# Substitutions in a minibinder against the ATP synthase epsilon chain

The target is the ATP synthase epsilon chain from a Deltaproteobacteria bacterium.

Target sequence: MKIEIVTPYQNIASDEAEEIYAVGPKGEFGVLPGHAHYVTPLAIGRLYYKKGGKRHAFVVEGGFLEVFEEKALVMADHVERAEELDAAKSRQELDKLEKQLGQGNLEAEQYEQLQRHRLKEQARLQAASEL

Starting binder sequence: MKTVTVNGFTLTFTSDVEDDRLIPSVTVTYNGVPLDAEVVEDAEYYKYSDDDDKKLKKFKFFVRAVLPDGRVASFMLEVDGDKLKLLRLVIRDR

Folding the sequences together gives this model.
Amino acid sequence: MKIEIVTPYQNIASDEAEEIYAVGPKGEFGVLPGHAHYVTPLAIGRLYYKKGGKRHAFVVEGGFLEVFEEKALVMADHVERAEELDAAKSRQELDKLEKQLGQGNLEAEQYEQLQRHRLKEQARLQAASEL
Amino acid sequence: MKTVTVNGFTLTFTSDVEDDRLIPSVTVTYNGVPLDAEVVEDAEYYKYSDDDDKKLKKFKFFVRAVLPDGRVASFMLEVDGDKLKLLRLVIRDR
Repeated sequence: MKIEIVTPYQNIASDEAEEIYAVGPKGEFGVLPGHAHYVTPLAIGRLYYKKGGKRHAFVVEGGFLEVFEEKALVMADHVERAEELDAAKSRQELDKLEKQLGQGNLEAEQYEQLQRHRLKEQARLQAASEL
Repeated sequence: MKTVTVNGFTLTFTSDVEDDRLIPSVTVTYNGVPLDAEVVEDAEYYKYSDDDDKKLKKFKFFVRAVLPDGRVASFMLEVDGDKLKLLRLVIRDR
């Protein structure tokens, strides 16, 4: 099946995919060839596809996945390639965020913003591990 | 009611509030012809938009419509205050 990954400003990937995995509202899910027509929002998380025994991984934020006639379209606000990520930096940021979240002195909106950032750094570490 | 017109498409966004939740609805026409369209909410933006005046001002969502020739048009849209913006349009051949 074909996969296209785009943002408002860039074409991130156009490739052949054997399997696609992403994070939806209910957790991680997979798309295989022959899958019915399907549209879902994506949570902040790792997206990857398999091709020739290799995994091609990304971090997706603010996105949707649509599968129609053996073509998958990912449209997202922000997409990062695993190869461009700095795992050591993301580990440092995650440690800082977990400390801030553990202190318990945050307003609800501040807490939610830190949780979203934590999820993003977690996804970056997960995507970098696919290299 | 918010409307954007690009490349012959006119998209009209409306919303109702039910139990303090936004219920989005979109109609799509192409050169005046109504299309079958489906709205996919961005659950993360929707949750943050419902509880605060700031949150209600900006969110993104996805619309899928089928053209008369069977091609699929996929729209990434943003509500920003009183405006509806088209962020990305992809038309897929069959």

All structures and binding outcomes here are computed predictions, and none has been measured in an experiment.

## 1. Y48E and R64L

The starting binder is the first baseline. Its loop residue Tyr48 rests against target Arg116, while Arg64, on strand 5, hydrogen-bonds to target His37 and forms a salt bridge with target Glu66. Under Y48E and R64L, predicted affinity holds steady, and the baseline is unchanged.

Glu48 pairs with target Arg116, and Leu64 meets target Val39 and Phe64. These gains may offset the loss of Arg64's polar contacts and of a salt bridge between binder Arg94 and target Glu69.

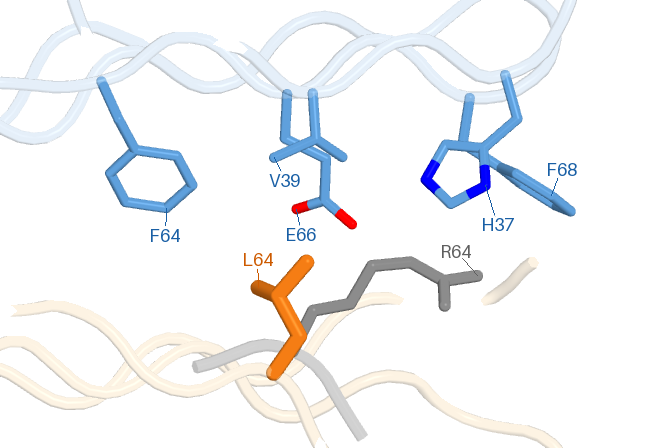
R64L is shown with the old side chain gray, the new one orange, and target His37, Val39, Phe64, Glu66 and Phe68 blue. Here and below, any dashes link polar atoms that lie close in one sampled model; the text counts only contacts that most of the models share.

## 2. S74E and M76D

On binder strand 6, Ser74 hydrogen-bonds to target Glu66, and Met76 lies against target Pro8, Ala76 and Asp77. Within the binder, the S74E and M76D changes greatly decrease predicted affinity.

The mutant cannot be placed reliably on the target. Both new carboxylates would face acidic residues, so charge repulsion is a plausible cause.

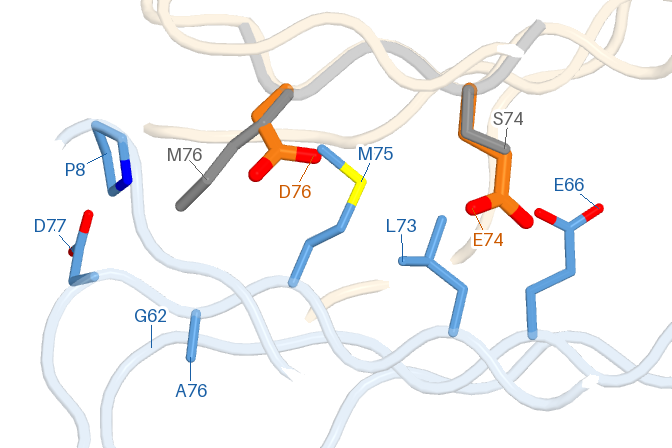
S74E and M76D are overlaid on the baseline pose near target Pro8, Glu66, Met75 and Asp77.

## 3. M76F

This substitution exchanges the binder's flexible Met76, beside target Pro8, Ala76 and Asp77, for an aromatic residue. The M76F mutant is predicted to bind more avidly than the baseline, and replaces it.

Phe76 keeps those contacts and adds target Phe64 and Met75. The flat ring probably covers this nonpolar patch more fully, outweighing the loss of binder Arg64's hydrogen bond to target His37.

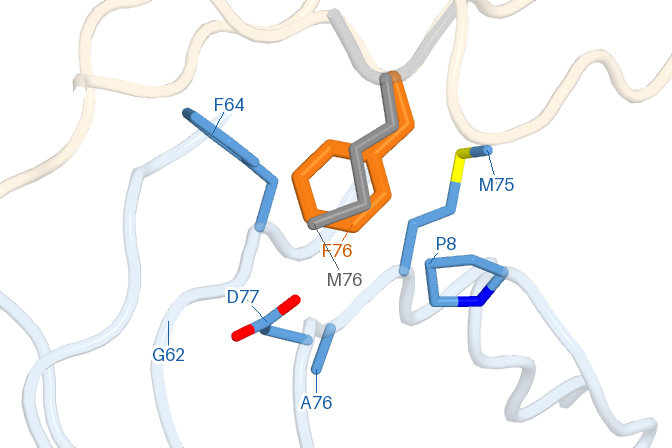
M76F is shown among target Pro8, Phe64, Met75, Ala76 and Asp77.

## 4. S74L

Leucine replaces binder Ser74, the small hydrogen-bonding partner of target Glu66. The computed affinity conferred by S74L trails that of the baseline by a wide margin.

Leu74 reaches target Phe64 and Met75, but its side chain cannot hydrogen-bond. Neighboring contacts rearrange: binder Phe62 leaves target Val39 and Glu66, and binder Val72 leaves target Phe68. The added bulk appears to disrupt more packing than it supplies.

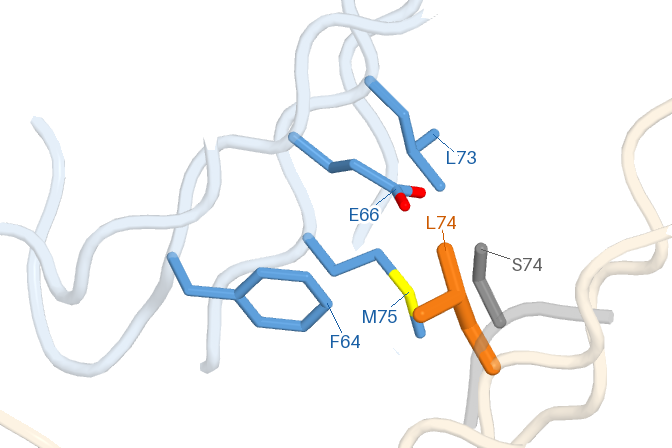
S74L is shown beside target Phe64, Glu66, Leu73 and Met75.

## 5. V40D and L87V

Binder Val40, on strand 4, contacts target Val39, Pro41 and Phe64, while binder Leu87, on strand 7, contacts target Pro8. Once V40D and L87V are made, the modelled interaction is severely undermined.

No dependable binding arrangement emerges. Aspartate would press a charge against a nonpolar surface, and the shorter valine might fail to reach Pro8. Either could account for the loss.

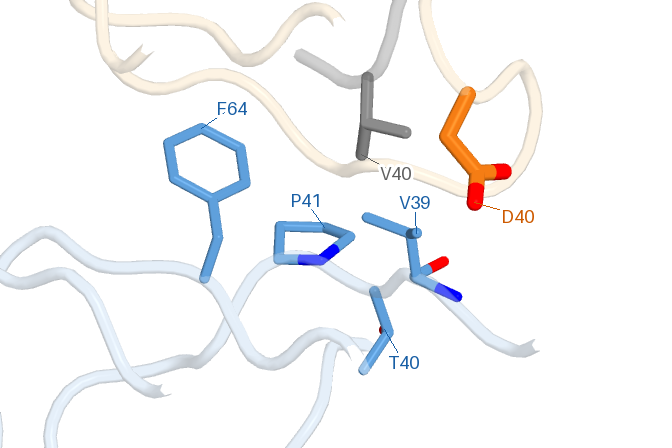
V40D is overlaid on the baseline pose beside target Val39, Thr40, Pro41 and Phe64.

## 6. E44N and F62W

Glu44, in a binder loop, forms a salt bridge with target Arg116. Binder Phe62, on strand 5, sits against target Val39, Phe64, Glu66 and Met75. Under E44N and F62W, predicted affinity goes down.

Asn44 finds no lasting partner, and Trp62 retains only target Phe64 and Met75. The cost may come from the missing charge pair, a poorer fit of the larger ring, or both.

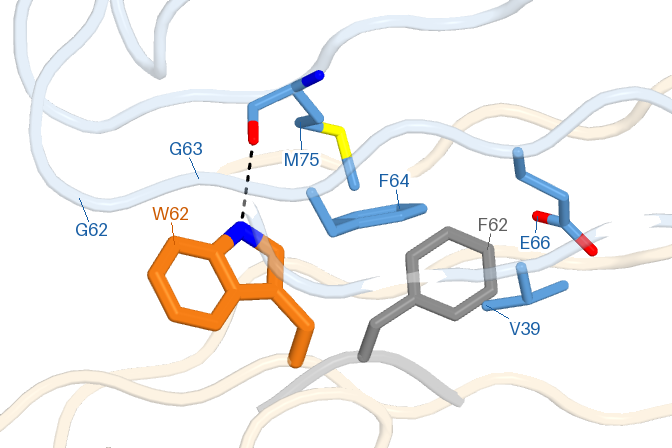
F62W is shown with target Val39, Phe64, Glu66 and Met75.

## 7. F61Y and F76H

Binder Phe61, on strand 5, only grazes target Phe64, whereas binder Phe76 covers target Pro8, Phe64, Met75, Ala76 and Asp77. Within the binder, the F61Y and F76H changes do not appreciably alter predicted affinity, and neither is kept.

Tyr61 remains peripheral. His76 holds target Phe64, Met75 and Ala76, which suggests that a smaller, more polar aromatic ring can supply the essential packing.

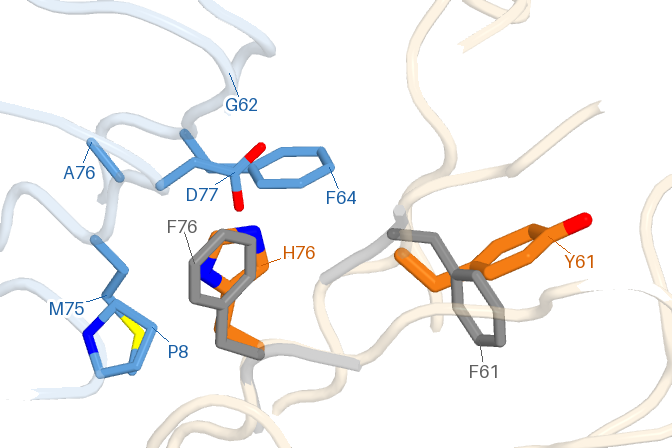
F76H and F61Y are shown with target Pro8, Phe64, Met75 and Ala76.

## 8. F62Y and S74Y

Binder Phe62 and Ser74 both meet target Glu66, the first by packing and the second through a hydrogen bond. The F62Y and S74Y mutant is expected to bind far less avidly than the baseline.

Tyr62 hydrogen-bonds to target Asp77 and the backbone of target Gly62, and Tyr74 still bonds to Glu66. However, the binder shifts, and its Val40 loses target Val39 and Pro41. The new bonds apparently cannot repay the displacement needed to accommodate larger side chains.

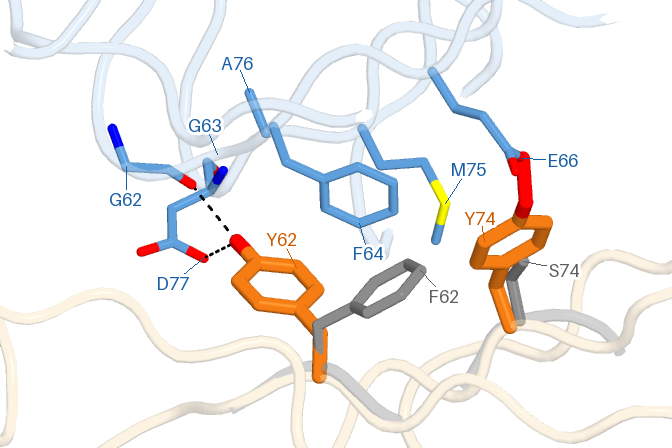
F62Y and S74Y are shown near target Gly62, Phe64, Glu66 and Asp77, with the old binder overlaid on the new pose.

## 9. T14S and E41I

Binder Thr14, on strand 2, has no persistent target contact, and Glu41, on strand 4, only brushes target Pro41 and Phe64. The predicted affinity conferred by T14S and E41I exceeds that of the baseline, so both are carried forward with M76F.

Neither new residue steadily touches the target, although binder Asp42 now settles against target Pro41. The contacts offer no clear explanation, and neither substitution can be credited alone.

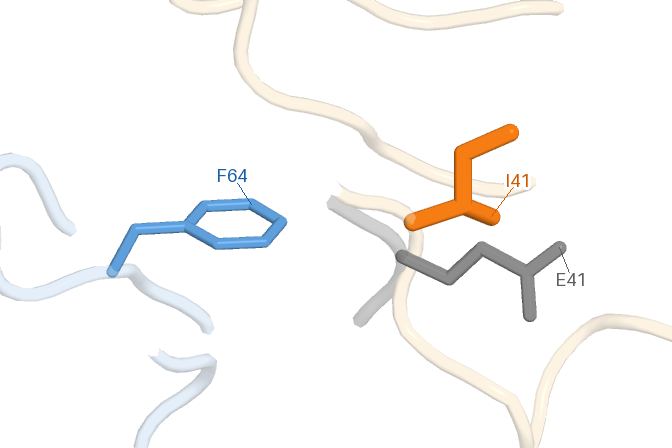
E41I is shown near target Phe64.

## 10. D42I and S74Y

Binder Asp42, on strand 4, touches target Pro41, and binder Ser74 bonds to target Glu66. Once D42I and S74Y are made, the predicted interaction is weakened.

Ile42 loses contact with the target. Tyr74 keeps the hydrogen bond and adds packing on target Phe64, Leu73 and Met75, but the binder shifts again, drawing its Phe62 off target Val39 and Glu66. This suggests that position 74 needs smallness as well as a hydroxyl.

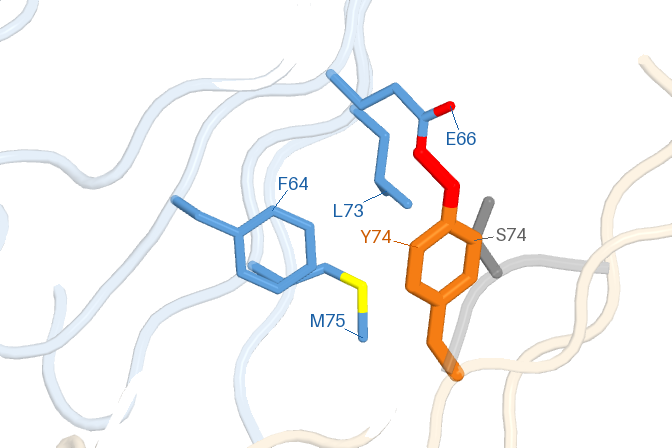
S74Y is shown among target Phe64, Glu66, Leu73 and Met75.

## 11. F61E and S74P

Binder Phe61 lightly touches target Phe64, while Ser74, on the next strand, bonds to target Glu66. Under F61E and S74P, computed affinity goes down sharply.

The mutant's placement is uncertain. Proline removes the hydroxyl and lacks the backbone amide hydrogen used in strand pairing, so it may distort strand 6. Glu61 could also contribute.

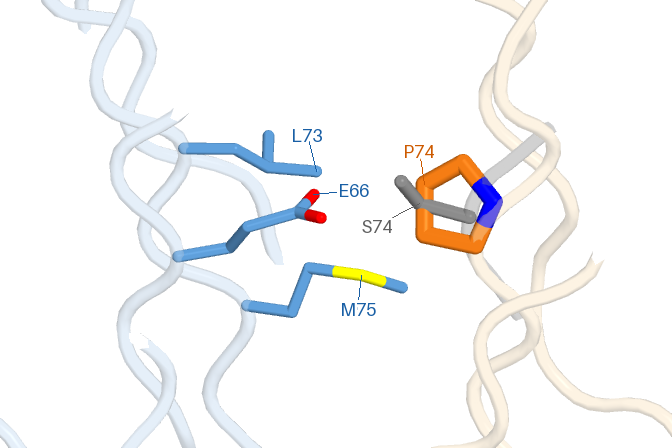
S74P is shown with target Glu66, Leu73 and Met75.

## 12. F62E and R88V

Binder Phe62 covers the patch around target Phe64. Arg88, on binder strand 7, lies along target Val6, Pro8 and Met75 and hydrogen-bonds to target Asn11 and the backbone of Thr7 and Gln10. Within the binder, the F62E and R88V changes markedly decrease expected affinity.

No reliable complex is predicted. Glutamate is probably a poor stand-in for the ring, and valine has neither arginine's reach nor its side-chain hydrogen-bond donors.

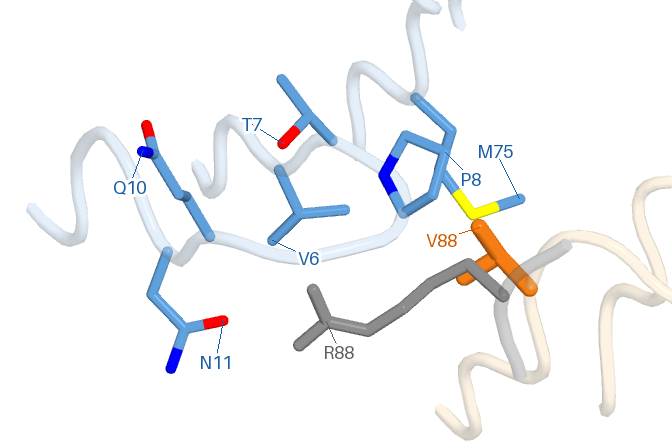
R88V is overlaid on the baseline pose near target Val6, Thr7, Pro8, Gln10, Asn11 and Met75.

## 13. F62W and F76W

The binder's Phe62 and Phe76 share target Phe64 and Met75 as partners. The mutant carrying F62W and F76W is predicted to bind much less avidly than the baseline.

Trp62 adds target Leu73, while Trp76 gains target Gly62 but gives up target Ala76 and Asp77. Contact remains extensive, so the likely difficulty is shape: two enlarged rings may fit poorly on the same patch.

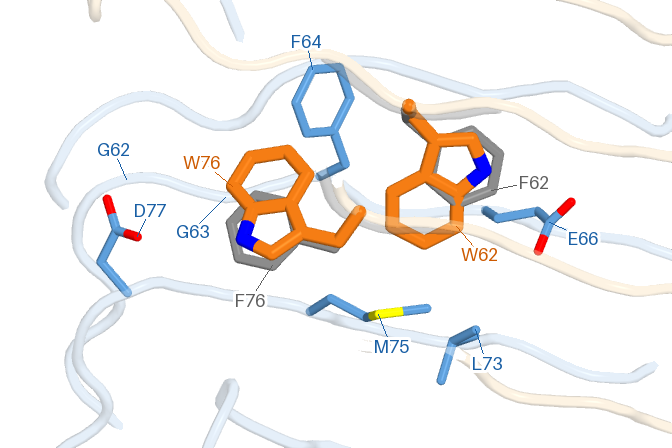
F62W and F76W are shown with target Gly62, Phe64, Leu73, Met75 and Asp77.

## 14. F61Y and F62E

On binder strand 5, Phe61 skims target Phe64, and Phe62 engages target Val39, Phe64, Glu66 and Met75. The modelled affinity conferred by F61Y and F62E falls far behind that of the baseline.

The binder finds no well-defined position. Since F61Y is tolerated in mutant 7, Glu62 is the likelier cause, as it would bring a negative charge onto a nonpolar patch beside target Glu66.

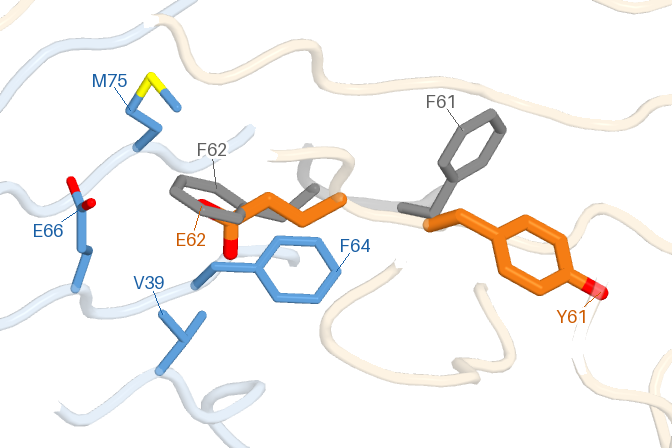
F61Y and F62E are overlaid on the baseline pose near target Val39, Phe64, Glu66 and Met75.

## 15. F76Y and K85R

Binder Phe76 spans the target surface around Pro8, Phe64 and Asp77, and Lys85, on binder strand 7, just reaches target Tyr9. Once F76Y and K85R are made, the predicted interaction is essentially preserved, and the baseline stands.

Arg85 has no stable contact. Tyr76 loses target Pro8 and Ala76, keeps Phe64 and Met75, and hydrogen-bonds to target Asp77 and the Gly63 backbone. These bonds may balance the lost packing.

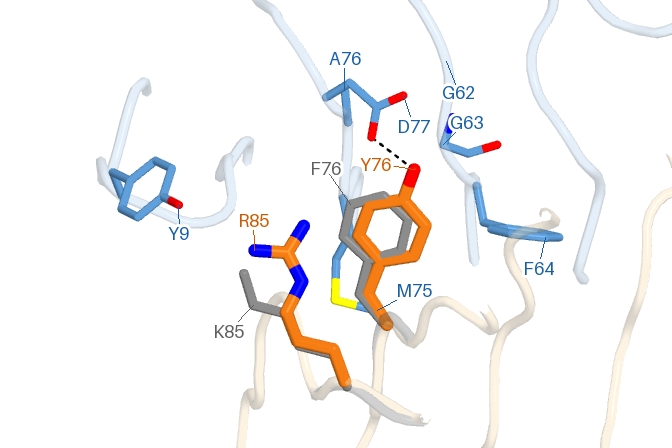
F76Y and K85R are shown with target Tyr9, Gly63, Phe64, Met75 and Asp77.

## 16. F61A and R94F

Binder Phe61 has only glancing contact with target Phe64, as does Arg94, in the binder's terminal loop, with target Glu69 and Lys71. Under F61A and R94F, predicted affinity goes up, and both substitutions join the baseline.

Ala61 stays marginal, while Phe94 lies against target Phe68, Glu69 and Lys71. This added packing is a plausible source of the gain, although F61A may contribute, and neighboring binder Lys60 moves its packing from target Asp77 to Phe64.

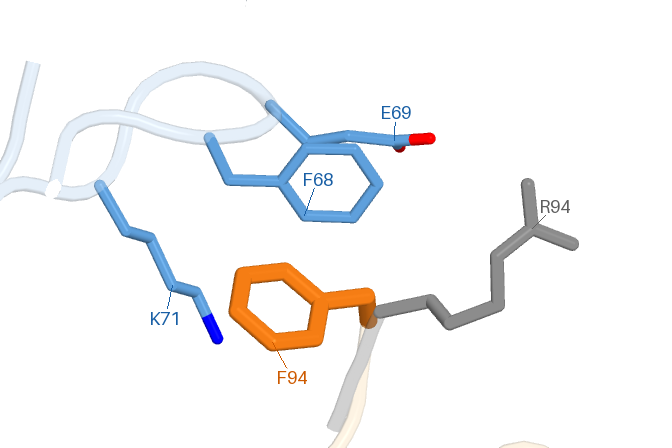
R94F is shown beside target Phe68, Glu69 and Lys71.

## 17. Y45G and K57I

Both positions lie in binder loop regions. Tyr45 has no regular target partner, and Lys57 forms a salt bridge with target Glu112 while sitting near the like-charged target Arg116. Within the binder, the Y45G and K57I changes leave computed affinity about the same and are not retained.

Neither new residue holds a target contact. Losing an attraction and a repulsion together may have little net effect.

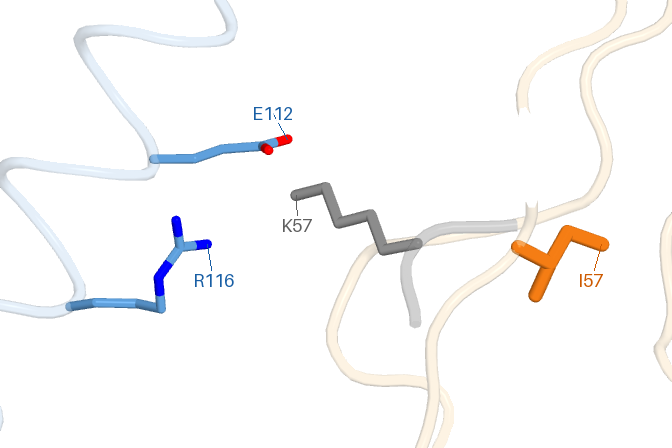
K57I is shown near target Glu112 and Arg116.

## 18. F76I and F94Y

Binder Phe76 contacts target Pro8, Phe64, Met75, Ala76 and Asp77, and binder Phe94 contacts target Phe68, Glu69 and Lys71. The F76I and F94Y mutant is expected to bind far less avidly than the baseline.

Tyr94 keeps the same partners, but Ile76 retains only Phe64 and Met75, and binder Leu87 also loses Pro8. Because histidine is tolerated at 76 despite reduced contact, isoleucine's branched, nonplanar shape is the probable liability.

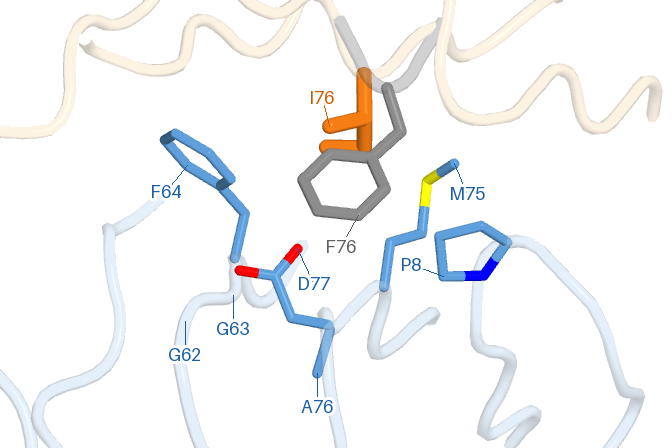
F76I is shown among target Pro8, Phe64, Met75, Ala76 and Asp77.

## 19. F62K and F76Y

Binder Phe62 and Phe76 both rest on target Phe64 and Met75, with Phe62 also touching target Val39 and Glu66. The predicted affinity conferred by F62K and F76Y trails that of the baseline.

Lys62 forms a salt bridge with Glu66 but loses Val39, and Tyr76 again bonds to target Asp77. Given that F76Y is tolerated in mutant 15, the charge pair at 62 seems an inadequate replacement for the phenyl ring.

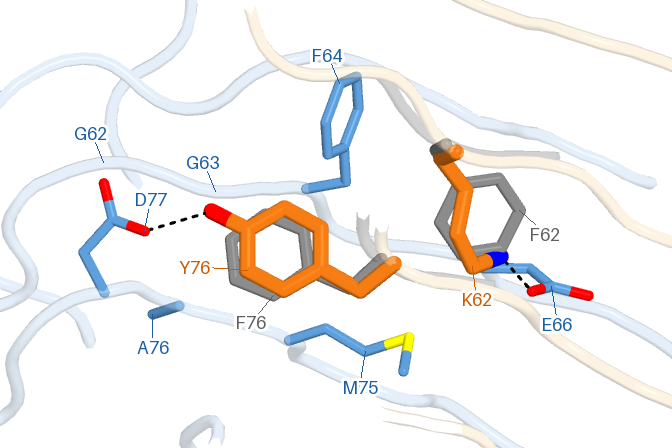
F62K and F76Y are shown with target Phe64, Glu66, Met75 and Asp77.

## The resulting design and what the target favors

The best design is mutant 16, which carries T14S, E41I, F61A, M76F and R94F. Its interface is modelled with confidence, and it is predicted to bind far better than the starting binder.

Final binder sequence: MKTVTVNGFTLTFSSDVEDDRLIPSVTVTYNGVPLDAEVVIDAEYYKYSDDDDKKLKKFKAFVRAVLPDGRVASFFLEVDGDKLKLLRLVIRDF

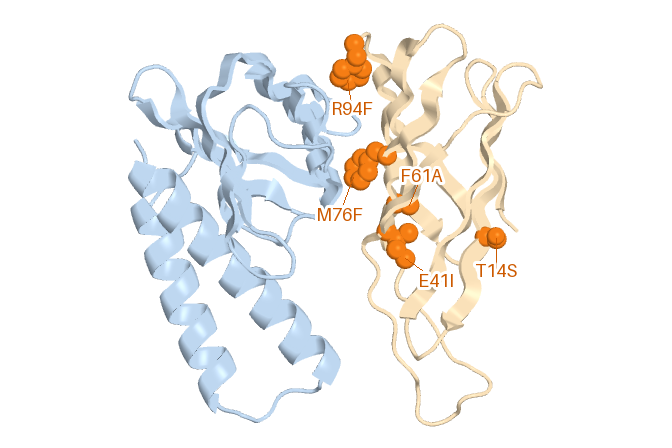
The final complex is shown with the target pale blue, the binder pale orange, and side chains that differ from the start as orange spheres.

The predictions favor a binder that covers target Phe64 and Met75 with moderately sized aromatic rings. Phenylalanine is preferred at binder position 62. At 76 it improves on methionine, and histidine and tyrosine appear acceptable. Nearby, position 74 is best served by serine, which bonds to target Glu66 without displacing its neighbors.

Around this core, the favored binder keeps nonpolar Val40 against target Val39 and Phe64, Leu87 against target Pro8, and the long, hydrogen-bonding Arg88 along the target's N-terminal segment. An aromatic residue at binder position 94 extends the packing to target Phe68. Evidence for these positions comes from paired substitutions. Binder Lys60 supplies a salt bridge to target Asp77, and binder Arg64 and Arg92 pair with target Glu66, although Arg64 seems replaceable, as does the loop residue Lys57.

The predictions disfavor mutants with acidic side chains at binder positions 40, 62, 74 or 76, bulk or proline at 74, a larger ring or lysine at 62, isoleucine at 76, or tryptophan at both 62 and 76. They favor close fit over extra hydrogen bonds or salt bridges gained at the expense of the central packing.